# Antibody variants against the KH-like domain of *Stenotrophomonas maltophilia* GTPase Der

Target sequence: KTFTTSEVNKALEVAYETNPPPTIRGHVSKLRYVHPAGANPPTFIVHGTRLKELQESYKRYLENFFRKRFKLIGTPVSFIFREGT

Starting Fv, with heavy chain (HC) and light chain (LC) each numbered sequentially: VH: QVQLQQSGPRLVRPSQTLSLTCAISGDSADLTTAVWSWIRQSPSRGLEWLGRTFLNEEWTNDYAVSVKSRITVNPDTSRNQFTLQLNSVTPEDTALYYCARGGLSLGSGEGTAIRYWGQGTLVTVSS VL: QSALTQPASVSGSPGQSITISCTGTSSVIGYINYLNWYQQHPDKAPKVLLYEASERASGVSSRFSGSKSGNTASLTISGLQAEDQADYHCSSRLNKRTYVFGGGTKLTVL

This is the structural model for those sequences.
């Protein structure tokens, strides 16, 4: 199954609005955009700033959110977080 | 740009339901692309966020604790509008009511801010 | 009693700088970086000035700046002008799902 960049970015927007990353040591992680990168397993690359500081619990939240939204229950989902400009 | 036009009665009796409608028009006026909120303002309490609705597979509602037992916010995509219903009103609910649009925007960073506001409807609750 | 506390009023003369504080309870401290500032002139809806505590919204003069320290955010208006006379509101998430506004600050330009 393949995903459009538009639909995965909408998913990230809704996930963020539902539950934004908490402030860590006076700083906020920014999630700028996401794109699909693979299908076996479904893989999503999130670009943003200060992504190394994201808590593992928040990363799991995003995985579960995407798994539910794209009906991937029982399917491993992979997220890759890349810091950039 | 998006315009929000409010309508609804300006006088409501105690114990009745306050109902307001917010109609959306303009470029990119699509209920499914944003967060839609109701806020009210009174001299004694200032601005008070009441609740919101936004689409997350199904429409999601979040309400302020102070009104949660009495409030409903309903989107209506077929009419491109959303409504506020506040049950069992008292004079304490007298306020200037605003509908508003914000959220669902990663690229601008302004998504948590409420950028677009309706014109406001002053609702008086009295006998 | 809001979870965000602002002074009721502040005054300044044209050309001066003034600062308006917005102090949150411990429940808000984890969201201080998402704090927004709004300007409201009489009989008008609020207009966003700053978001994420310090970022200026589109079209907002560089005379408006924001900062934060601990659980307090501050709005600074430099080069005060008569048109800056207005009410100023801060807002933030109260928790991950709900929002709160501060009580508001009336700025008088003398």
């Amino acid at each position: 199954k393949t995903f459009t960049t538009s639909e995965v970015n909408k998913a990230l927007e809704v996930a963020y609005e539902t539950n934004p990353p908490p402030t860590i040591r006076g700083h906020v992680s920014k999630l700028r955009y996401v794109h699909p990168a693979g299908a076996n397993p479904p893989t999503f690359i999130v670009h943003g700033t200060r992504l190394k500081e994201l808590q593992e619990s928040y990363k799991r939240y995003l995985e579960n959110f995407f798994r539910k939204r794209f009906k991937l229950i029982g399917t491993p989902v992979s997220f890759i977080f890349r810091e950039g400009t | 740009q998006v315009q929000l036009q409010q309508s609804g009665p300006r006088l409501v009796r105690p114990s009745q339901t306050l109902s307001l409608t917010c109609a959306i028009s303009g470029d990119s006026a699509d209920l499914t692309t944003a967060v839609w909120s109701w806020i009210r303002q009174s001299p004694s309490r200032g601005l008070e966020w009441l609740g919101r609705t936004f689409l997350n597979e199904e429409w999601t509602n979040d309400y302020a604790v102070s009104v949660k037992s009495r409030i409903t916010v309903n989107p209506d995509t077929s009419r491109n509008q959303f409504t506020l219903q506040l049950n069992s009103v008292t004079p304490e609910d007298t306020a200037l009511y605003y509908c508003a649009r914000g959220g669902l925007s990663l690229g601008s960073g302004e998504g948590t801010a409420i950028r677009y506001w309706g014109q406001g409807t002053l609702v008086t609750v009295s006998s | 009693q809001s979870a965000l506390t602002q002074p009721a009023s502040v005054s300044g003369s044209p050309g001066q700088s003034i600062t308006i504080s917005c102090t949150g309870t411990s429940s808000v401290i984890g969201y201080i970086n998402y704090l927004n500032w709004y300007q409201q002139h009489p009989d008008k809806a609020p207009k966003v000035l700053l978001y994420e505590a310090s970022e200026r919204a589109s079209g907002v003069s560089s005379r408006f700046s924001g900062s934060k320290s601990g659980n307090t955010a501050s709005l600074t208006i430099s080069g005060l002008q008569a048109e800056d006379q207005a009410d100023y509101h801060c807002s933030s998430r109260l928790n991950k799902r709900t929002y709160v506004f501060g009580g508001g600050t009336k700025l008088t330009v003398l």

All structures and binding effects described here are computational predictions, and none has been measured experimentally.

## Trial 1. HC N56F/S105N

In the starting design, which serves as the first parent, HC Asn56 rests against target Val14 and Phe65, while HC Ser105 has no lasting contact. With both replaced, computed binding goes down, and the parent is kept. The variant cannot be placed reliably on the target. Phenylalanine may be too bulky for the space that asparagine occupies, but this trial cannot separate the two replacements.

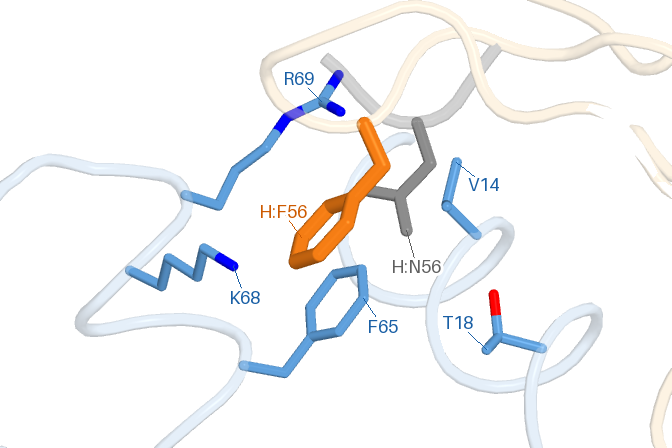
HC N56F is shown with the old side chain in gray, the new one in orange, and target Val14, Thr18, Phe65, Lys68 and Arg69 in blue. Each close-up shows one of several predicted models, with close polar atoms joined by dashes; the discussion ignores those that don't recur across predictions.

## Trial 2. HC G103E/LC R93I

HC Gly103 grazes target Glu17. LC Arg93 forms a salt bridge with that glutamate, hydrogen-bonds to its backbone and lies against target Pro20. The two replacements are predicted to destabilize the complex severely and are discarded. No dependable binding geometry emerges. Electrostatics offers a plausible reason, since Glu17 loses a positive partner and gains a negative neighbor.

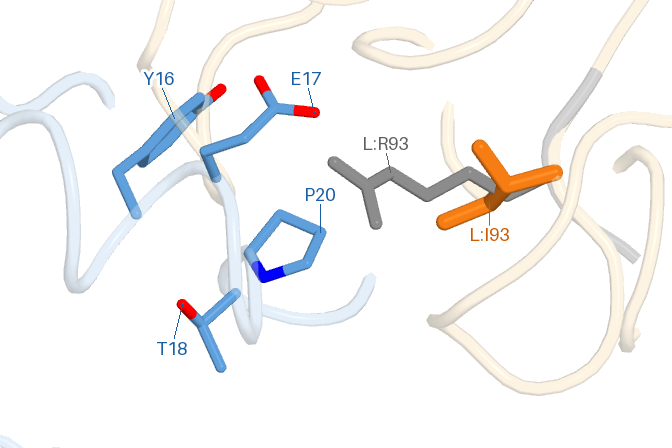
LC R93I is overlaid on the parent's pose beside target Tyr16, Glu17, Thr18 and Pro20.

## Trial 3. HC F54V/LC Y34W

HC Phe54 leans on target Glu17, while LC Tyr34 contacts target Pro20, Pro21 and Val28 and hydrogen-bonds to the Pro21 backbone. Replacing both is expected to reduce affinity sharply, so the parent stands. The modelled pose is too uncertain to interpret. Valine provides less surface than phenylalanine, and tryptophan adds bulk while lacking the tyrosine hydroxyl; either could be responsible.

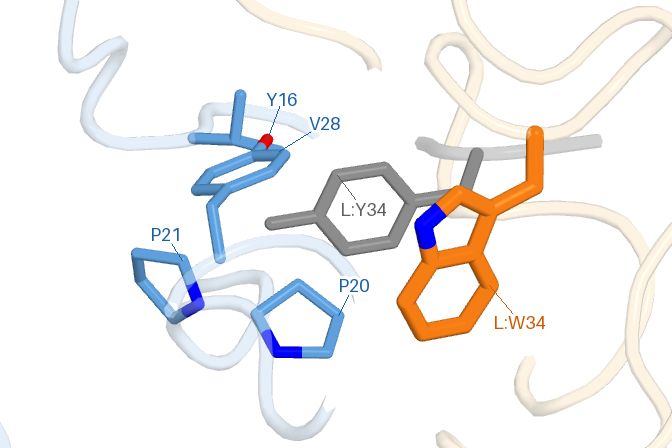
LC Y34W is shown with target Tyr16, Pro20, Pro21 and Val28.

## Trial 4. HC G111N

HC Gly111 lies in CDR-H3 and makes no persistent contact with the target. Its replacement is predicted to be harmless but brings no gain, and it is not retained. Asparagine does not engage the target either, which probably explains the tolerance.

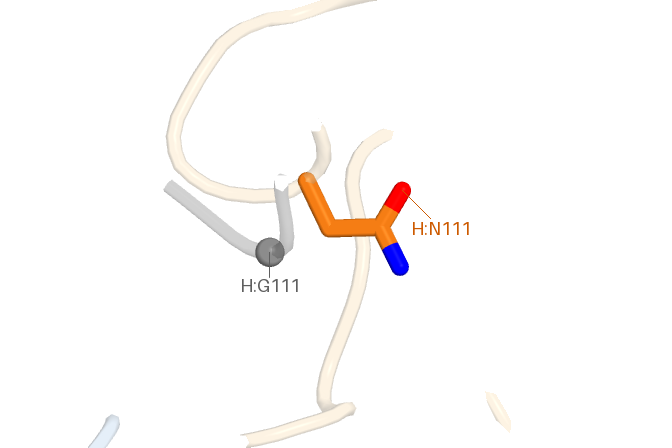
HC G111N is shown with no target residue close enough to draw.

## Trial 5. HC L106E/LC R93M

HC Leu106 nestles among target Leu12, Glu13, Tyr16 and Leu31, and LC Arg93 engages target Glu17 and Pro20. This pair of replacements is expected to hurt binding and is dropped. The antibody adopts a different pose, with HC Glu106 against target Lys68 and Ile73 and LC Met93 against target Pro76. Placing a charge in a largely hydrophobic patch while removing a salt bridge probably makes the original site unattractive.

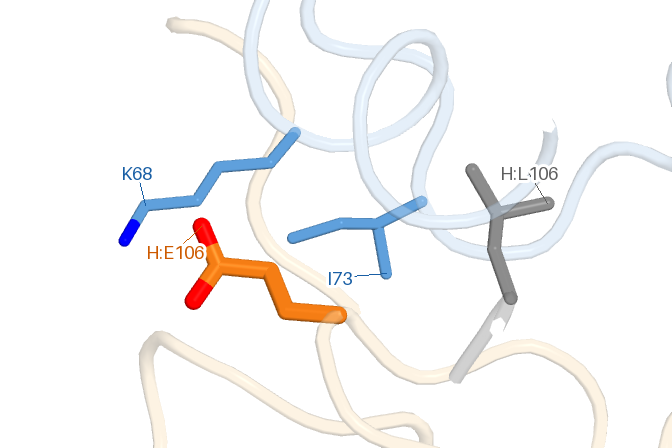
HC L106E is shown near target Lys68 and Ile73, with the parent overlaid on the variant's pose.

## Trial 6. LC Y34R

Arginine replaces the CDR-L1 tyrosine that covers target Pro20, Pro21 and Val28. Computed binding stays about level, and the parent is unchanged. LC Arg34 still touches Pro20 and hydrogen-bonds to the Pro21 backbone, adding bonds to target Tyr16 and the backbone of target Ser29. A long, flexible hydrogen-bond donor can apparently stand in for tyrosine.

The pose also shifts. The HC Thr32 backbone switches from target Lys10 to Arg69, HC Thr33 meets Lys10, and HC Phe54 leaves target Glu17. HC Arg52 trades its Glu17 salt bridge for contact with target Thr18. These gains and losses may roughly cancel.

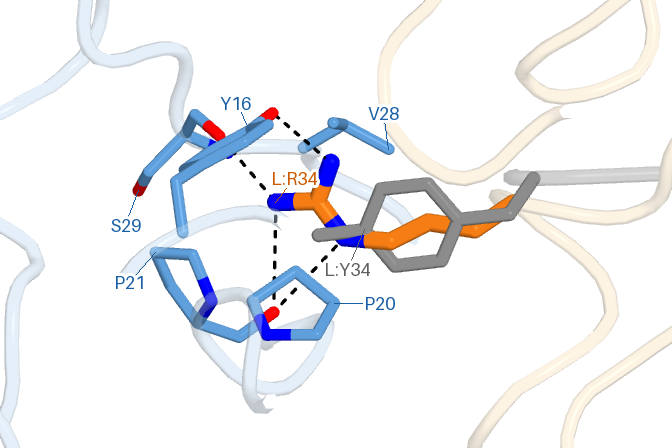
LC Y34R is shown with target Tyr16, Pro20, Pro21, Val28 and Ser29.

## Trial 7. HC V35K/LC K96N

HC Val35 sits against target Glu17, whereas LC Lys96 only brushes target Thr18, Asn19 and Pro20. Together the replacements are predicted to be very harmful, and neither is kept. The variant has no well-defined pose. Although lysine could in principle pair with Glu17, it may not fit a space suited to valine. A contribution from the LC replacement cannot be excluded.

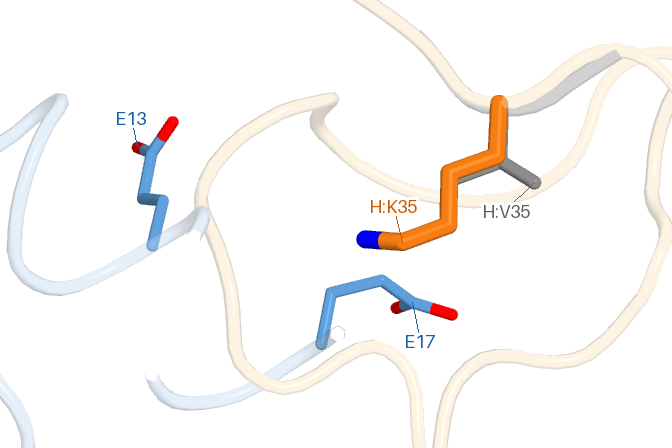
HC V35K is overlaid on the parent's pose beside target Glu13 and Glu17.

## Trial 8. LC G30R/K96P

LC Gly30 hydrogen-bonds through its backbone to target Thr23, and LC Lys96 skims target Thr18, Asn19 and Pro20. Computed binding goes up with these replacements, and the variant becomes the parent.

LC Arg30 lies against target Pro22 and keeps a bond to Thr23, although the backbone-to-backbone bond is lost. LC Pro96 remains peripheral. As in trial 6, HC Thr32 moves to target Arg69, HC Thr33 meets target Lys10 and HC Phe54 leaves target Glu17. HC Arg52 exchanges its salt bridge for a hydrogen bond to the backbone of target Thr18. Because a similar shift brought no gain earlier, added packing by arginine or stiffening of CDR-L3 by proline may matter, but neither can be credited alone.

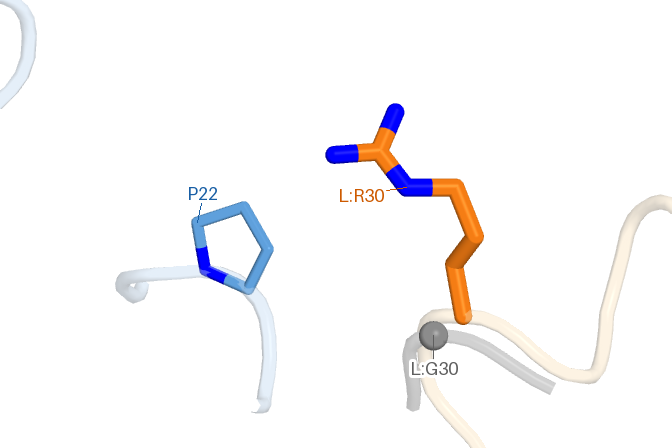
LC G30R is shown beside target Pro22.

## Trial 9. HC L55Y

In the new parent, the backbone of HC Leu55 in CDR-H2 hydrogen-bonds to target Arg69. Tyrosine here is predicted to stabilize the complex and is carried forward. The backbone bond persists, and the contacts change next door: HC Asn56 leaves target Lys68, settles against Arg69 and hydrogen-bonds to the backbone of target Phe65. The benefit may therefore be indirect, through better seating of the loop on this target helix.

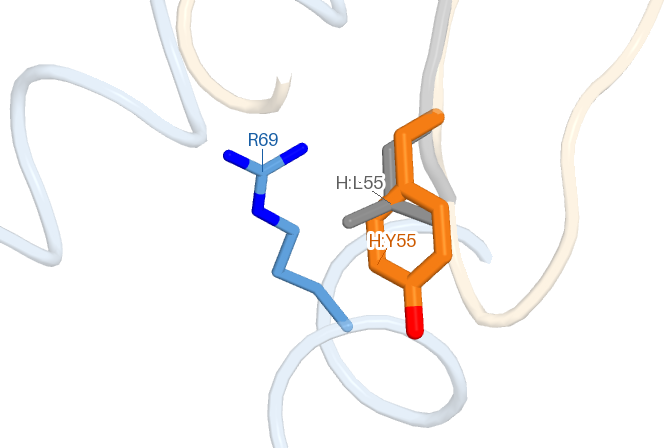
HC L55Y is shown beside target Arg69.

## Trial 10. HC F54Y

HC Phe54 now lies against target Val14 and Thr18. Adding a hydroxyl to its ring is expected to leave affinity essentially unchanged, so the parent keeps phenylalanine. Tyrosine touches the same residues, suggesting that the ring supplies the useful contact and the hydroxyl is merely accommodated.

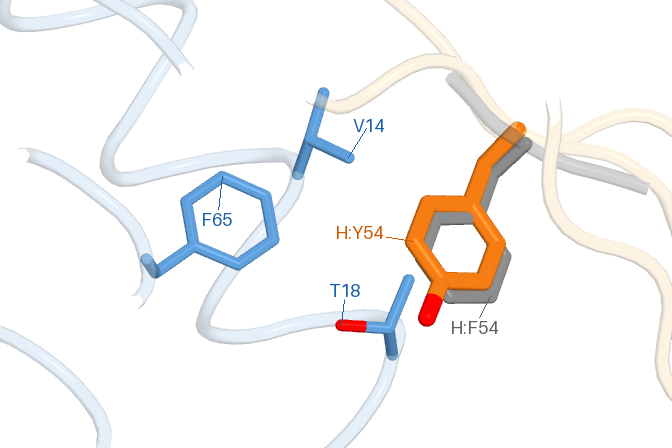
HC F54Y is shown with target Val14, Thr18 and Phe65.

## Trial 11. HC E57Y

HC Glu57 rests against target Lys68. With tyrosine in its place, computed binding goes down steeply, and the replacement is rejected. The new ring contacts target Arg69, and several starting contacts return: HC Thr32 bonds to target Lys10, HC Arg52 pairs with target Glu17 and HC Asn56 touches target Val14. Glutamate probably complements the positive charge of Lys68 and Arg69, whereas a bulky neutral ring may unsettle CDR-H2.

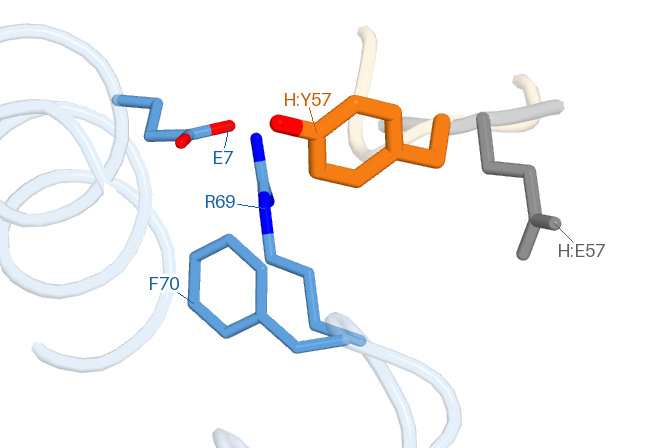
HC E57Y is shown near target Glu7, Arg69 and Phe70, with the parent overlaid on the variant's pose.

## Trial 12. HC S105N

HC Ser105 in CDR-H3 makes only glancing contact with target Glu13. Asparagine is expected to reduce affinity, so serine stays. The new side chain grazes target Tyr16, while HC Thr32 and Arg52 again revert to their starting partners and HC Thr33 loses target Lys10. Such faint local contact does not explain the loss, although asparagine might alter the loop's shape. This replacement may also have contributed in trial 1, on a different parent.

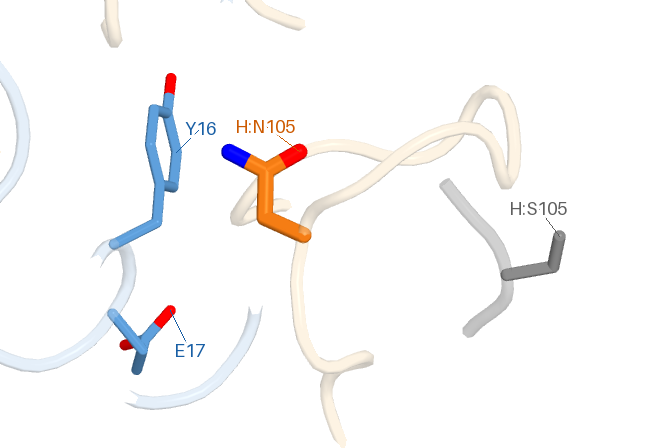
HC S105N is shown near target Tyr16 and Glu17, with the parent overlaid on the variant's pose.

## Trial 13. HC F54Y/A113G

HC Phe54 contacts target Val14 and Thr18, while HC Ala113 has no regular partner on the target. The combination is predicted to be harmless, without improving on the parent, and is set aside. HC Tyr54 preserves the ring contacts and HC Gly113 remains unengaged, consistent with two replacements of little consequence.

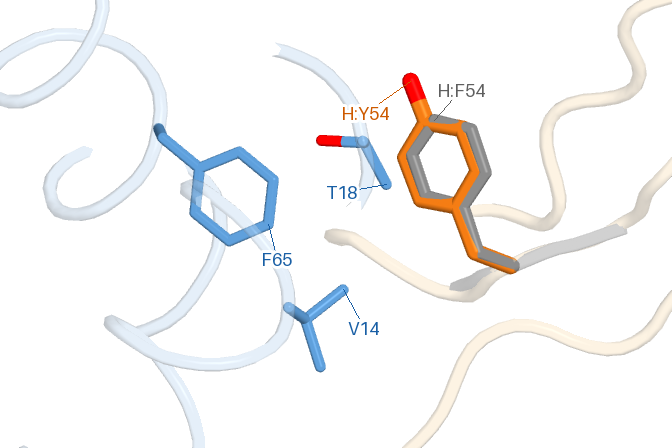
HC F54Y is drawn beside target Val14, Thr18 and Phe65.

## Trial 14. HC R52K/LC P96N

HC Arg52 lies against target Thr18 and hydrogen-bonds to its backbone, and LC Pro96 lightly touches target Thr18 and Asn19. Replacing them is predicted to destabilize the complex greatly, and the parent is retained.

HC Lys52 forms a salt bridge with target Glu17, while LC Asn96 only skims the target from Glu17 to Pro20. HC Phe54 slips from target Val14 back to Glu17, and HC Thr32 returns to target Lys10. Lysine preserves charge but may not reproduce arginine's hydrogen-bonding geometry, and losing proline may loosen CDR-L3. Both variants containing LC Asn96 fare poorly, but neither isolates it.

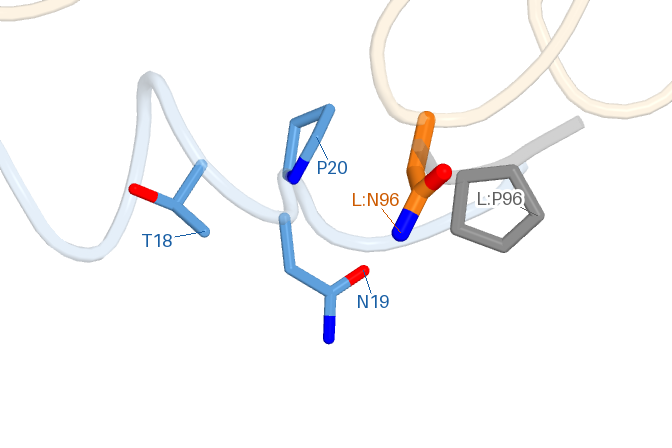
LC P96N is shown with target Thr18, Asn19 and Pro20.

## Trial 15. HC F54Y/T112P

HC Phe54 sits on target Val14 and Thr18, and HC Thr112 on target Tyr16 and Glu17. This pair of replacements is expected to enhance affinity, and both are adopted. HC Tyr54 keeps the same partners, whereas HC Pro112 only brushes Glu17. Since F54Y alone is neutral on this parent, the gain points to T112P, by itself or together with the tyrosine. The contacts do not account for it; proline may hold CDR-H3 in a favorable conformation.

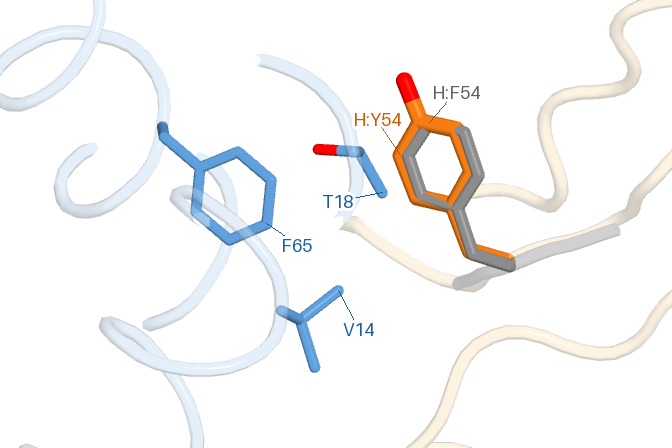
HC F54Y appears with target Val14, Thr18 and Phe65.

## The resulting design and the target's preferences

The best design overall comes from trial 15 and carries HC F54Y/L55Y/T112P and LC G30R/K96P. Its computed binding is far better than that of the starting design, and its interface is predicted with confidence.

Final sequence: VH: QVQLQQSGPRLVRPSQTLSLTCAISGDSADLTTAVWSWIRQSPSRGLEWLGRTYYNEEWTNDYAVSVKSRITVNPDTSRNQFTLQLNSVTPEDTALYYCARGGLSLGSGEGPAIRYWGQGTLVTVSS VL: QSALTQPASVSGSPGQSITISCTGTSSVIRYINYLNWYQQHPDKAPKVLLYEASERASGVSSRFSGSKSGNTASLTISGLQAEDQADYHCSSRLNPRTYVFGGGTKLTVL

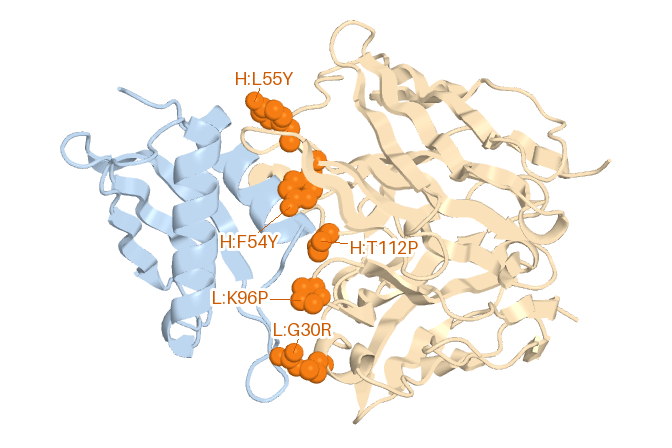
The whole final complex is shown with the target in pale blue, the binder in pale orange and the side chains that differ from the start as orange spheres.

The predictions favor an interface centered on the target helix bearing Glu13, Glu17 and Thr18. Aliphatic HC Val35, Leu104 and Leu106 cover this helix, together with an aromatic ring, phenylalanine or tyrosine, at HC 54. HC Arg52 and LC Arg93 hydrogen-bond to the backbone at its end, and the HC Gly103 backbone bonds to Glu17.

Along target Phe65, Lys68 and Arg69, the preferred residues are aromatic HC Tyr55, small polar HC Asn56 and acidic HC Glu57. The target loop from Pro20 to Val28 is met by LC Arg30, LC Asn33 and a long hydrogen-bond donor, tyrosine or arginine, at LC 34. Acidic LC Glu52 and Glu55 pair with target Lys30. Prolines at HC 112 and LC 96 accompany predicted gains despite making little contact.

The predictions argue directly against tyrosine at HC 57 and asparagine at HC 105. With less certainty, because the replacements come in pairs, they also disfavor introducing charge at HC 35, 103 or 106, giving up arginine at HC 52 or LC 93, and using valine at HC 54, phenylalanine at HC 56, tryptophan at LC 34 or asparagine at LC 96.